Engineer: The target is a polymerase nucleotidyl transferase domain-containing protein from a Methanophagales archaeon.

Target sequence: MPIYNELASIILKTEGVAKELQDSLSEIGVEAAFIYGSFASGKAGIDSDIDVFIIGEGNEDELIIKIREAERRLSREINYVLFTAKEFKRRERNKDPFVLNVLKEPKSMLVGDLSDLR

Starting nanobody, numbered sequentially along the chain: QVQLQESGGGLVQPGGSLRLSCAASGRTEGRRYMSWFRQAPGKEREFVAVALRSGGRAFYADSVQGRFTVSRDDAKNTVYLQMNSLKPEDTAVYYCAISRTPSDTSDLAYWGQGTQVTVSA

Computed backbone of the complex, before any changes:
């Protein structure tokens, strides 16, 4: 029972993470966003950071505020990167190592669809 | 404008280690990703590593994965590169860069002067 309770708690927090981030990012109007890294691959531990890739044109100051609020509510650090759609497409075409590395990992979509951007 | 100061380069034997550091000062204008690149003689500059934030996730070129570790201290605006198990092919000028997106090589990024790393017997 104790190990199942801990496992259930991790799964529930993962679903709550996605919902919380979807709500916060929808208020900003980003074009696409997804979780990658350990949370998307199912390898997240109790202390794992949340890695978020964000594509949009919005004011980064507003994004930072929303991210900090989400960190407090989730009690986890959130590592985000912000690309414009134009920059994302350019980097993918040019086979940028960072972008390609992230794209080959499992992803959990929060907002939008990568197929419209690729 | 931002200024970048690299240090820690030098001559080392194969299998040795070096630690590079790079401090950023001045107005970054939204540039907060600090990266390491390198350029060997006769080659194009290539990405080495980026640390997204202090204590956060890092990304590496395949050629250095498992041997190099990048870290940063956001309070000091400083990025570090710990280079272990060095090989002759790691010989290059190592550049620190700061940019608005990770590993940006466009002219919107700012670059340091570079520090020479030479790995030879």
């Amino acid at each position: 029972m104790p190990i199942y309770n801990e496992l259930a708690s991790i799964i529930l927090k993962t679903e709550g993470v996605a919902k919380e981030l979807q709500d916060s990012l929808s208020e900003i109007g980003v074009e696409a966003a997804f979780i990658y890294g350990s949370f998307a691959s199912g390898k997240a531990g109790i202390d794992s950071d949340i890695d978020v890739f964000i594509i949009g044109e919005g004011n980064e100051d507003e994004l930072i505020i929303k991210i900090r609020e989400a960190e407090r509510r989730l009690s986890r650090e959130i590592n985000y990167v912000l690309f414009t759609a134009k920059e994302f497409k350019r980097r993918e075409r040019n086979k940028d190592p960072f972008v390609l590395n992230v794209l080959k990992e499992p992803k959990s979509m929060l907002v939008g669809d990568l197929s419209d951007l690729r | 404008q931002v200024q970048l100061q690299e240090s820690g380069g030098g001559l080392v034997q194969p299998g040795g280690s070096l630690r590079l550091s790079c401090a950023a000062s001045g107005r970054t204008e939204g540039r907060r990703y600090m990266s390491w690149f390198r350029q060997a003689p006769g080659k194009e500059r290539e990405f080495v590593a980026v640390a997204l934030r202090s204590g956060g996730r890092a990304f590496y070129a395949d050629s250095v994965q498992g041997r190099f570790t990048v870290s940063r201290d956001d309070a000091k605006n400083t990025v570090y590169l710990q280079m272990n198990s060095l090989k002759p092919e790691d010989t290059a000028v190592y550049y620190c860069a700061i940019s608005r997106t990770p590993s940006d090589t466009s002219d919107l990024a700012y670059w340091g002067q570079g520090t020479q790393v030479t790995v030879s017997a």

Analyst: Structures and binding effects here are computational predictions, with no experimental measurements behind them.

Engineer: The first trial is S103->W, in the binder's CDR3. How does it compare with the starting design, our reference?

Analyst: It ranks far lower. S103 hydrogen bonds to target R91 and D96, while the tryptophan variant has no reliable pose. A bulky indole may not fit where that small hydroxyl sits.

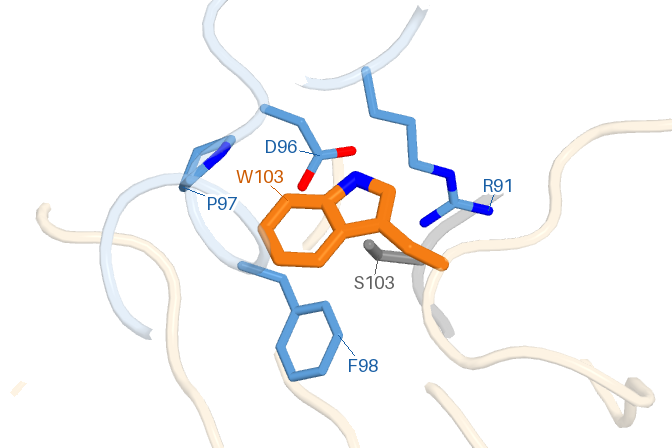
S103->W near target R91, D96, P97 and F98, with the old side chain gray, the new one orange and target residues blue. In every panel, a dashed line is a polar contact in that particular model; the description keeps to bonds found in a majority of the models.

Engineer: What about S103->R?

Analyst: Computed binding drops sharply, and the placement is uncertain. Arginine could in principle pair with target D96, but it is long and would bring positive charge close to target R91.

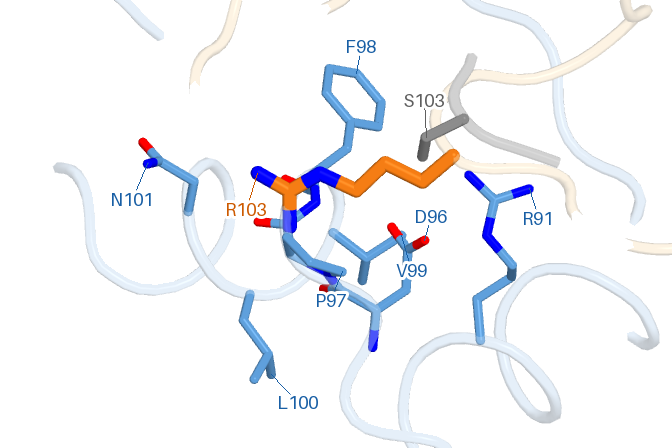
S103->R overlaid on the reference pose, near target R91, D96 and F98.

Engineer: Next are R32->Q in CDR1 and L52->M in CDR2.

Analyst: The pair is disfavored by the calculation. R32 forms a salt bridge with target E60 and rests against Y80, while L52 only grazes target Y36, V81 and F98. Neutral glutamine cannot keep that bridge, a plausible cost, but there is no trustworthy pose and the edits cannot be separated.

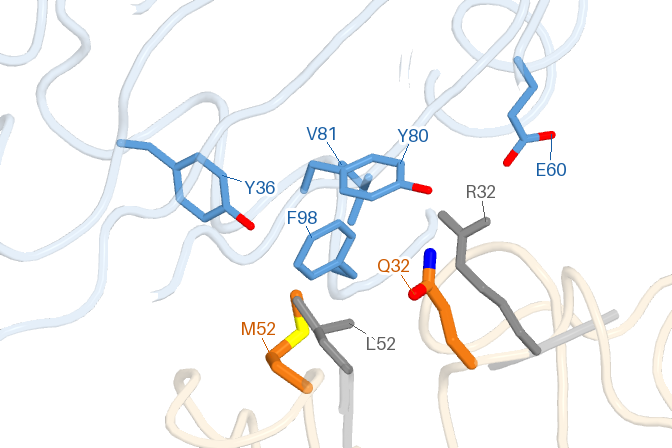
R32->Q and L52->M with target Y36, E60, Y80, V81 and F98.

Engineer: And Y33->G in CDR1 with D104->E in CDR3?

Analyst: Together they are predicted to be very damaging. Y33 hydrogen bonds to the backbone of target Y80 and packs against V81, on a strand. D104 pairs with target R90, close to the like-charged E87. Glycine removes the ring and glutamate extends the acid's reach; with the pose unresolved, either could be responsible.

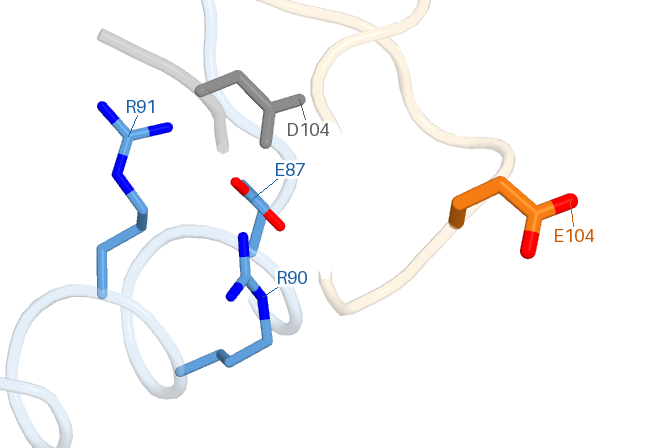
D104->E overlaid on the reference pose, near target E87, R90 and R91.

Engineer: How do F59->Y in CDR2 and T101->I in CDR3 fare?

Analyst: That variant ranks lower. F59 lies against target F98, N101 and V102 on a helix, and T101 packs against target F83 and hydrogen bonds to R91. Tyrosine keeps the ring, whereas isoleucine loses a hydroxyl. That makes T101->I the likelier suspect, though no dependable pose confirms it.

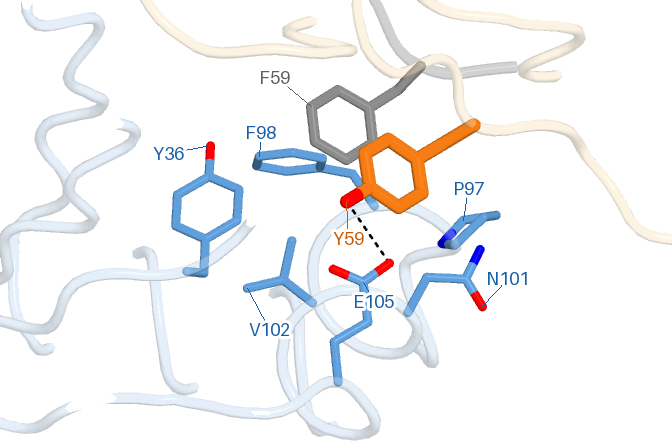
F59->Y among target Y36, F98, N101, V102 and E105.

Engineer: What happens with R32->K and G55->F, the latter in CDR2?

Analyst: They are predicted to be tolerated, ranking about level, and the reference stays. K32 keeps the salt bridge with target E60 and hydrogen bonds to Y80 in place of packing. G55 brushes target D49, but F55 finds no lasting contact. Elsewhere, binder R57 loses its bridge to target E105, and binder S103 its bond to target D96.

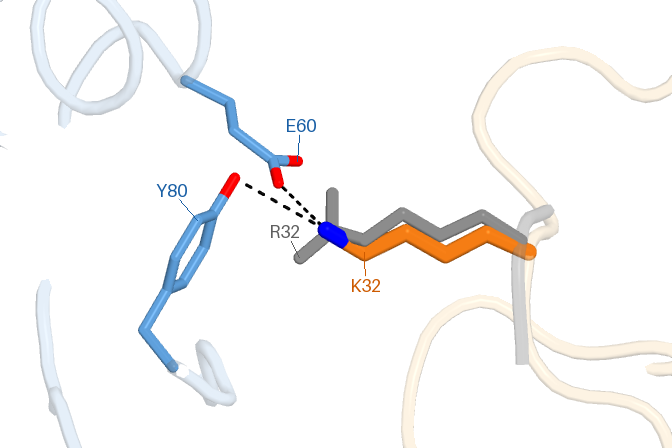
R32->K beside target E60 and Y80.

Engineer: Then F59->M with S103->I?

Analyst: Computed binding goes down, with no clear placement. Methionine replaces the flat ring against target F98, N101 and V102 with a flexible chain. Isoleucine adds branched bulk and cannot make serine's bonds to target R91 and D96. Both may contribute.

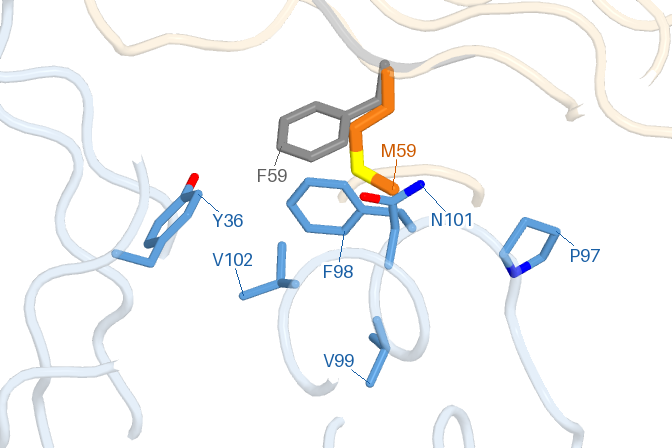
F59->M overlaid on the reference pose, near target Y36, F98, N101 and V102.

Engineer: And S103->L on its own?

Analyst: It ranks lower, though less severely than tryptophan or arginine. The pose is again uncertain. Aromatic, charged and aliphatic replacements all being larger than serine, I suspect there is little room beside target R91 and D96.

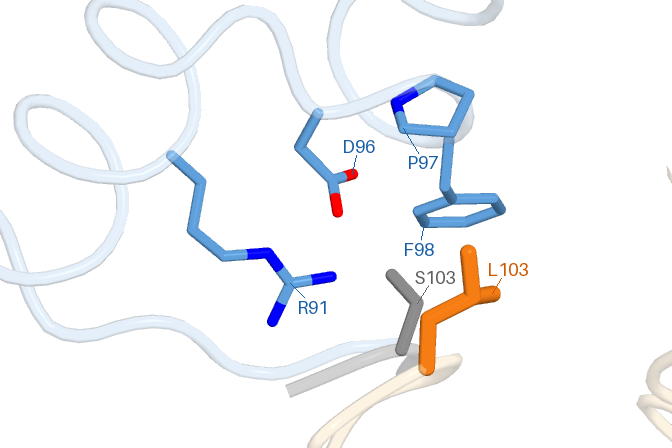
S103->L near target R91, D96, P97 and F98.

Engineer: What does L52->M do alongside P102->L in CDR3?

Analyst: The calculation strongly disfavors the pair. P102 nestles against target V81, F83 and F98, and its backbone hydrogen bonds to R91. Leucine is also hydrophobic but lacks the ring that probably holds this loop in shape. No reliable pose emerges, and the edit at the lightly touching L52 may share the blame.

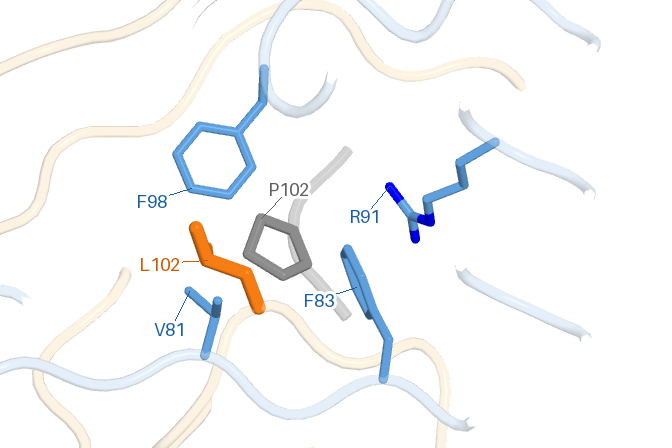
P102->L with target V81, F83, R91 and F98.

Engineer: Next, Y33->L with G56->E in CDR2.

Analyst: This ranks far below the reference and cannot be placed confidently. Leucine lacks the hydroxyl and ring that Y33 offers target Y80 and V81. G56 only skims target D49 and N79, so glutamate could add both crowding and repulsion from D49. Either explanation fits.

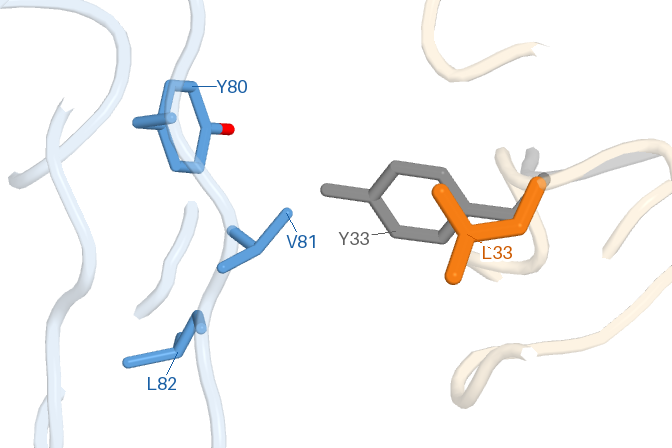
Y33->L overlaid on the reference pose, beside target Y80, V81 and L82.

Engineer: How about R32->I alone?

Analyst: It is predicted to be damaging. Isoleucine cannot replace the salt bridge to target E60, and its pose is unsettled. Since the lysine variant holds level while the glutamine variant falls, positive charge seems to matter here.

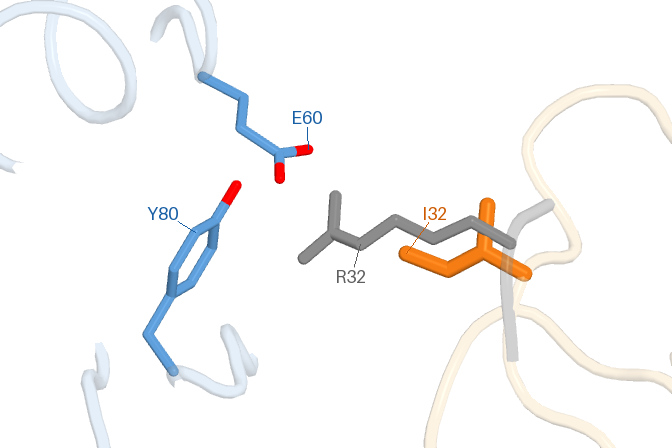
R32->I beside target E60 and Y80.

Engineer: And D104->A?

Analyst: Computed binding falls steeply, leaving no credible pose. Alanine removes any repulsion from target E87, but also the salt bridge to R90. The bridge may matter more, or aspartate may help shape CDR3.

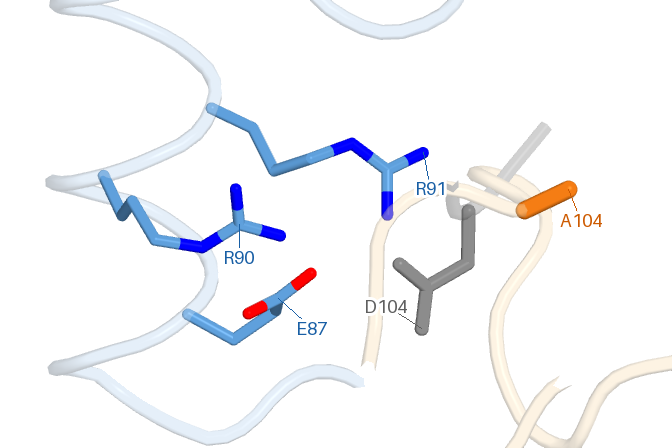
D104->A overlaid on the reference pose, near target E87, R90 and R91.

Engineer: What about R53->K in CDR2?

Analyst: It ranks higher and becomes the reference. R53 bridges to target E71 and E77, packs against E77 and N79, and hydrogen bonds to N79 and the I78 backbone. K53 keeps only the E77 bridge and both N79 interactions. Binder R32 also stops packing against target Y80, and binder S103 loses its bond to target D96. These contacts do not explain the gain.

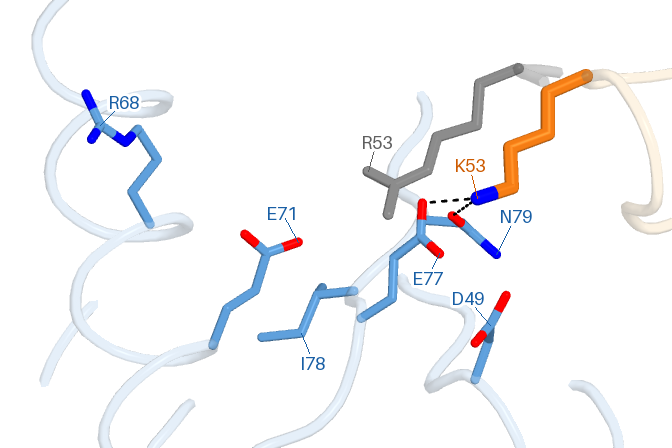
R53->K among target D49, E71, E77, I78 and N79.

Engineer: With K53 carried forward, what do R31->V in CDR1 and G55->D do?

Analyst: They are heavily disfavored by the calculation, and the placement is unclear. Neither R31 nor G55 has a persistent target contact in the reference. Aspartate might be repelled by target D49 and D51, or either edit might alter its loop, but that is conjecture.

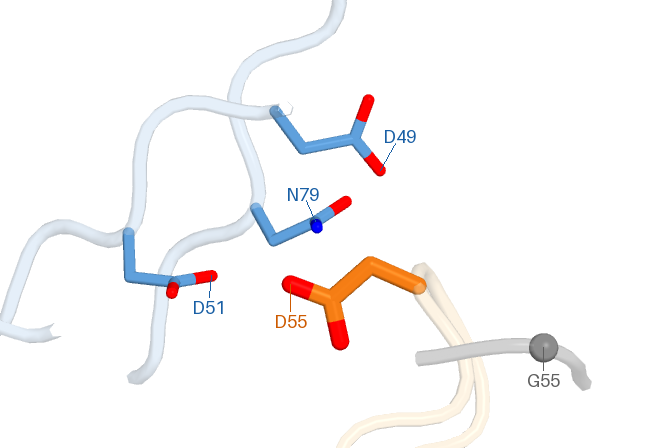
G55->D overlaid on the reference pose, near target D49, D51 and N79.

Engineer: What is the effect of T101->I by itself?

Analyst: It ranks far lower, without a dependable pose. Threonine both packs against target F83 and hydrogen bonds to R91; isoleucine is larger and has no hydroxyl for such a bond. This edit could therefore account for the earlier drop with F59->Y, although the reference has since changed.

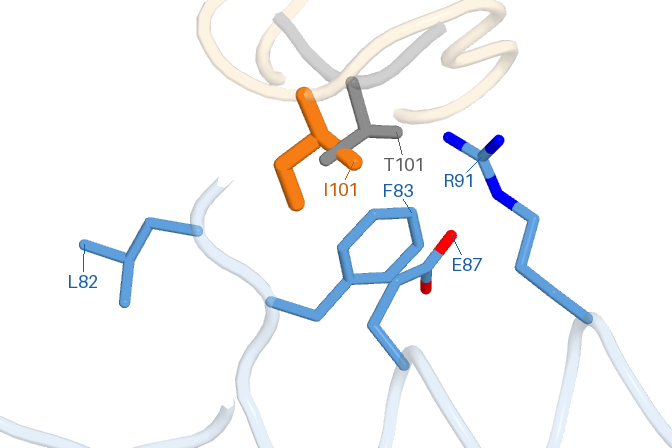
T101->I near target L82, F83, E87 and R91.

Engineer: And T101->I together with S103->T?

Analyst: Computed binding again goes far down, and the pose stays uncertain. Threonine retains a hydroxyl like the one S103 offers target R91, but adds a methyl. Because T101->I alone causes a large drop, this says little about T103.

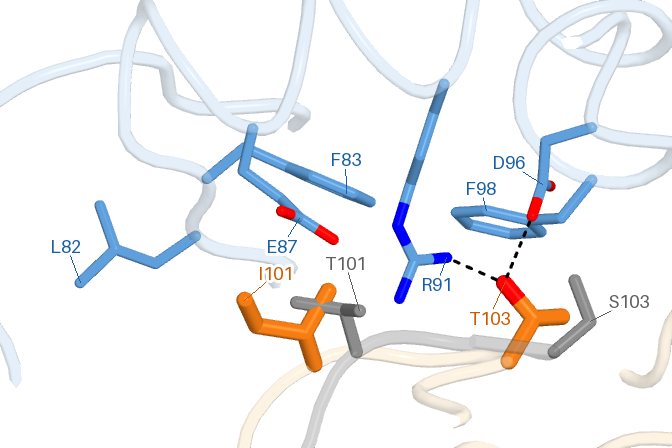
T101->I and S103->T with target F83, E87, R91, D96 and F98.

Engineer: How does F59->Y do with S103->A?

Analyst: The pair is predicted to be advantageous and becomes the reference. Y59 keeps the packing that F59 has in the K53 design, against target Y36, F98, N101 and V102, and adds packing and a hydrogen bond with E105. A103 gives up the bond to target R91 and only lightly touches R91, D96 and F98. Binder R57 also gains packing against target G37. The new tyrosine bond may help, and small size may matter more than a hydroxyl at 103, but neither edit is isolated.

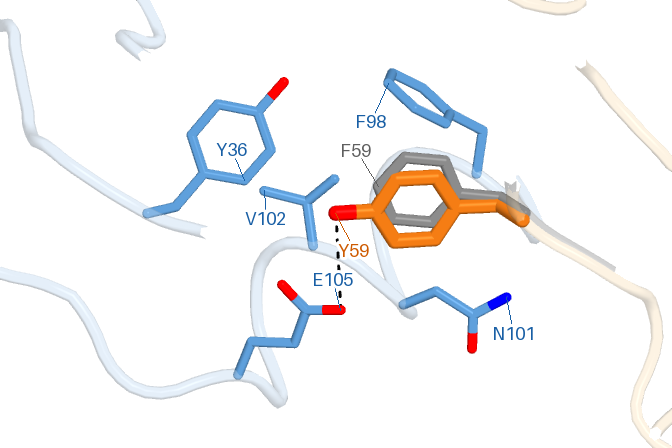
F59->Y with target Y36, F98, N101, V102 and E105.

Engineer: Which design is best overall?

Analyst: The one carrying R53->K, F59->Y and S103->A. It ranks far above the start, and its predicted interface is moderately confident.

Final sequence: QVQLQESGGGLVQPGGSLRLSCAASGRTEGRRYMSWFRQAPGKEREFVAVALKSGGRAYYADSVQGRFTVSRDDAKNTVYLQMNSLKPEDTAVYYCAISRTPADTSDLAYWGQGTQVTVSA

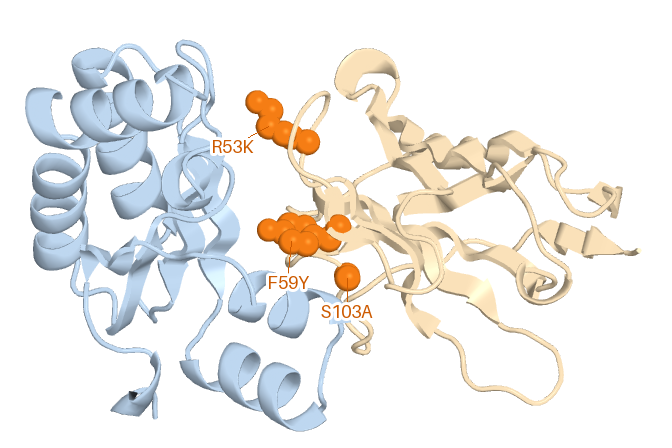
The final complex, with the target pale blue, the binder pale orange and side chains that differ from the start as orange spheres.

Engineer: So what does this target want from a binder?

Analyst: The predictions favor positive side chains facing its acids: arginine or lysine at binder position 32 for target E60, and lysine at 53, which in the final model reaches both D49 and E77. Binder R57 pairs with target E105, though no trial edits it.

They also favor ring-shaped side chains on the target's hydrophobic surface. Binder Y33 lies along the target strand at Y80 and V81, P102 sits against V81, F83 and F98, and Y59 covers the F98 to V102 stretch while bonding to E105. Evidence for all three comes from paired edits. In CDR3, the calculation prefers threonine at 101 for target F83 and R91, a small residue at 103, and aspartate at 104, even though its bridge to target R90 is absent from the final model.

The predictions argue against bulk at binder position 103, isoleucine at 101, alanine at 104 and losing the charge at 32. More tentatively, they discourage acids at binder positions 55 and 56, close to target D49.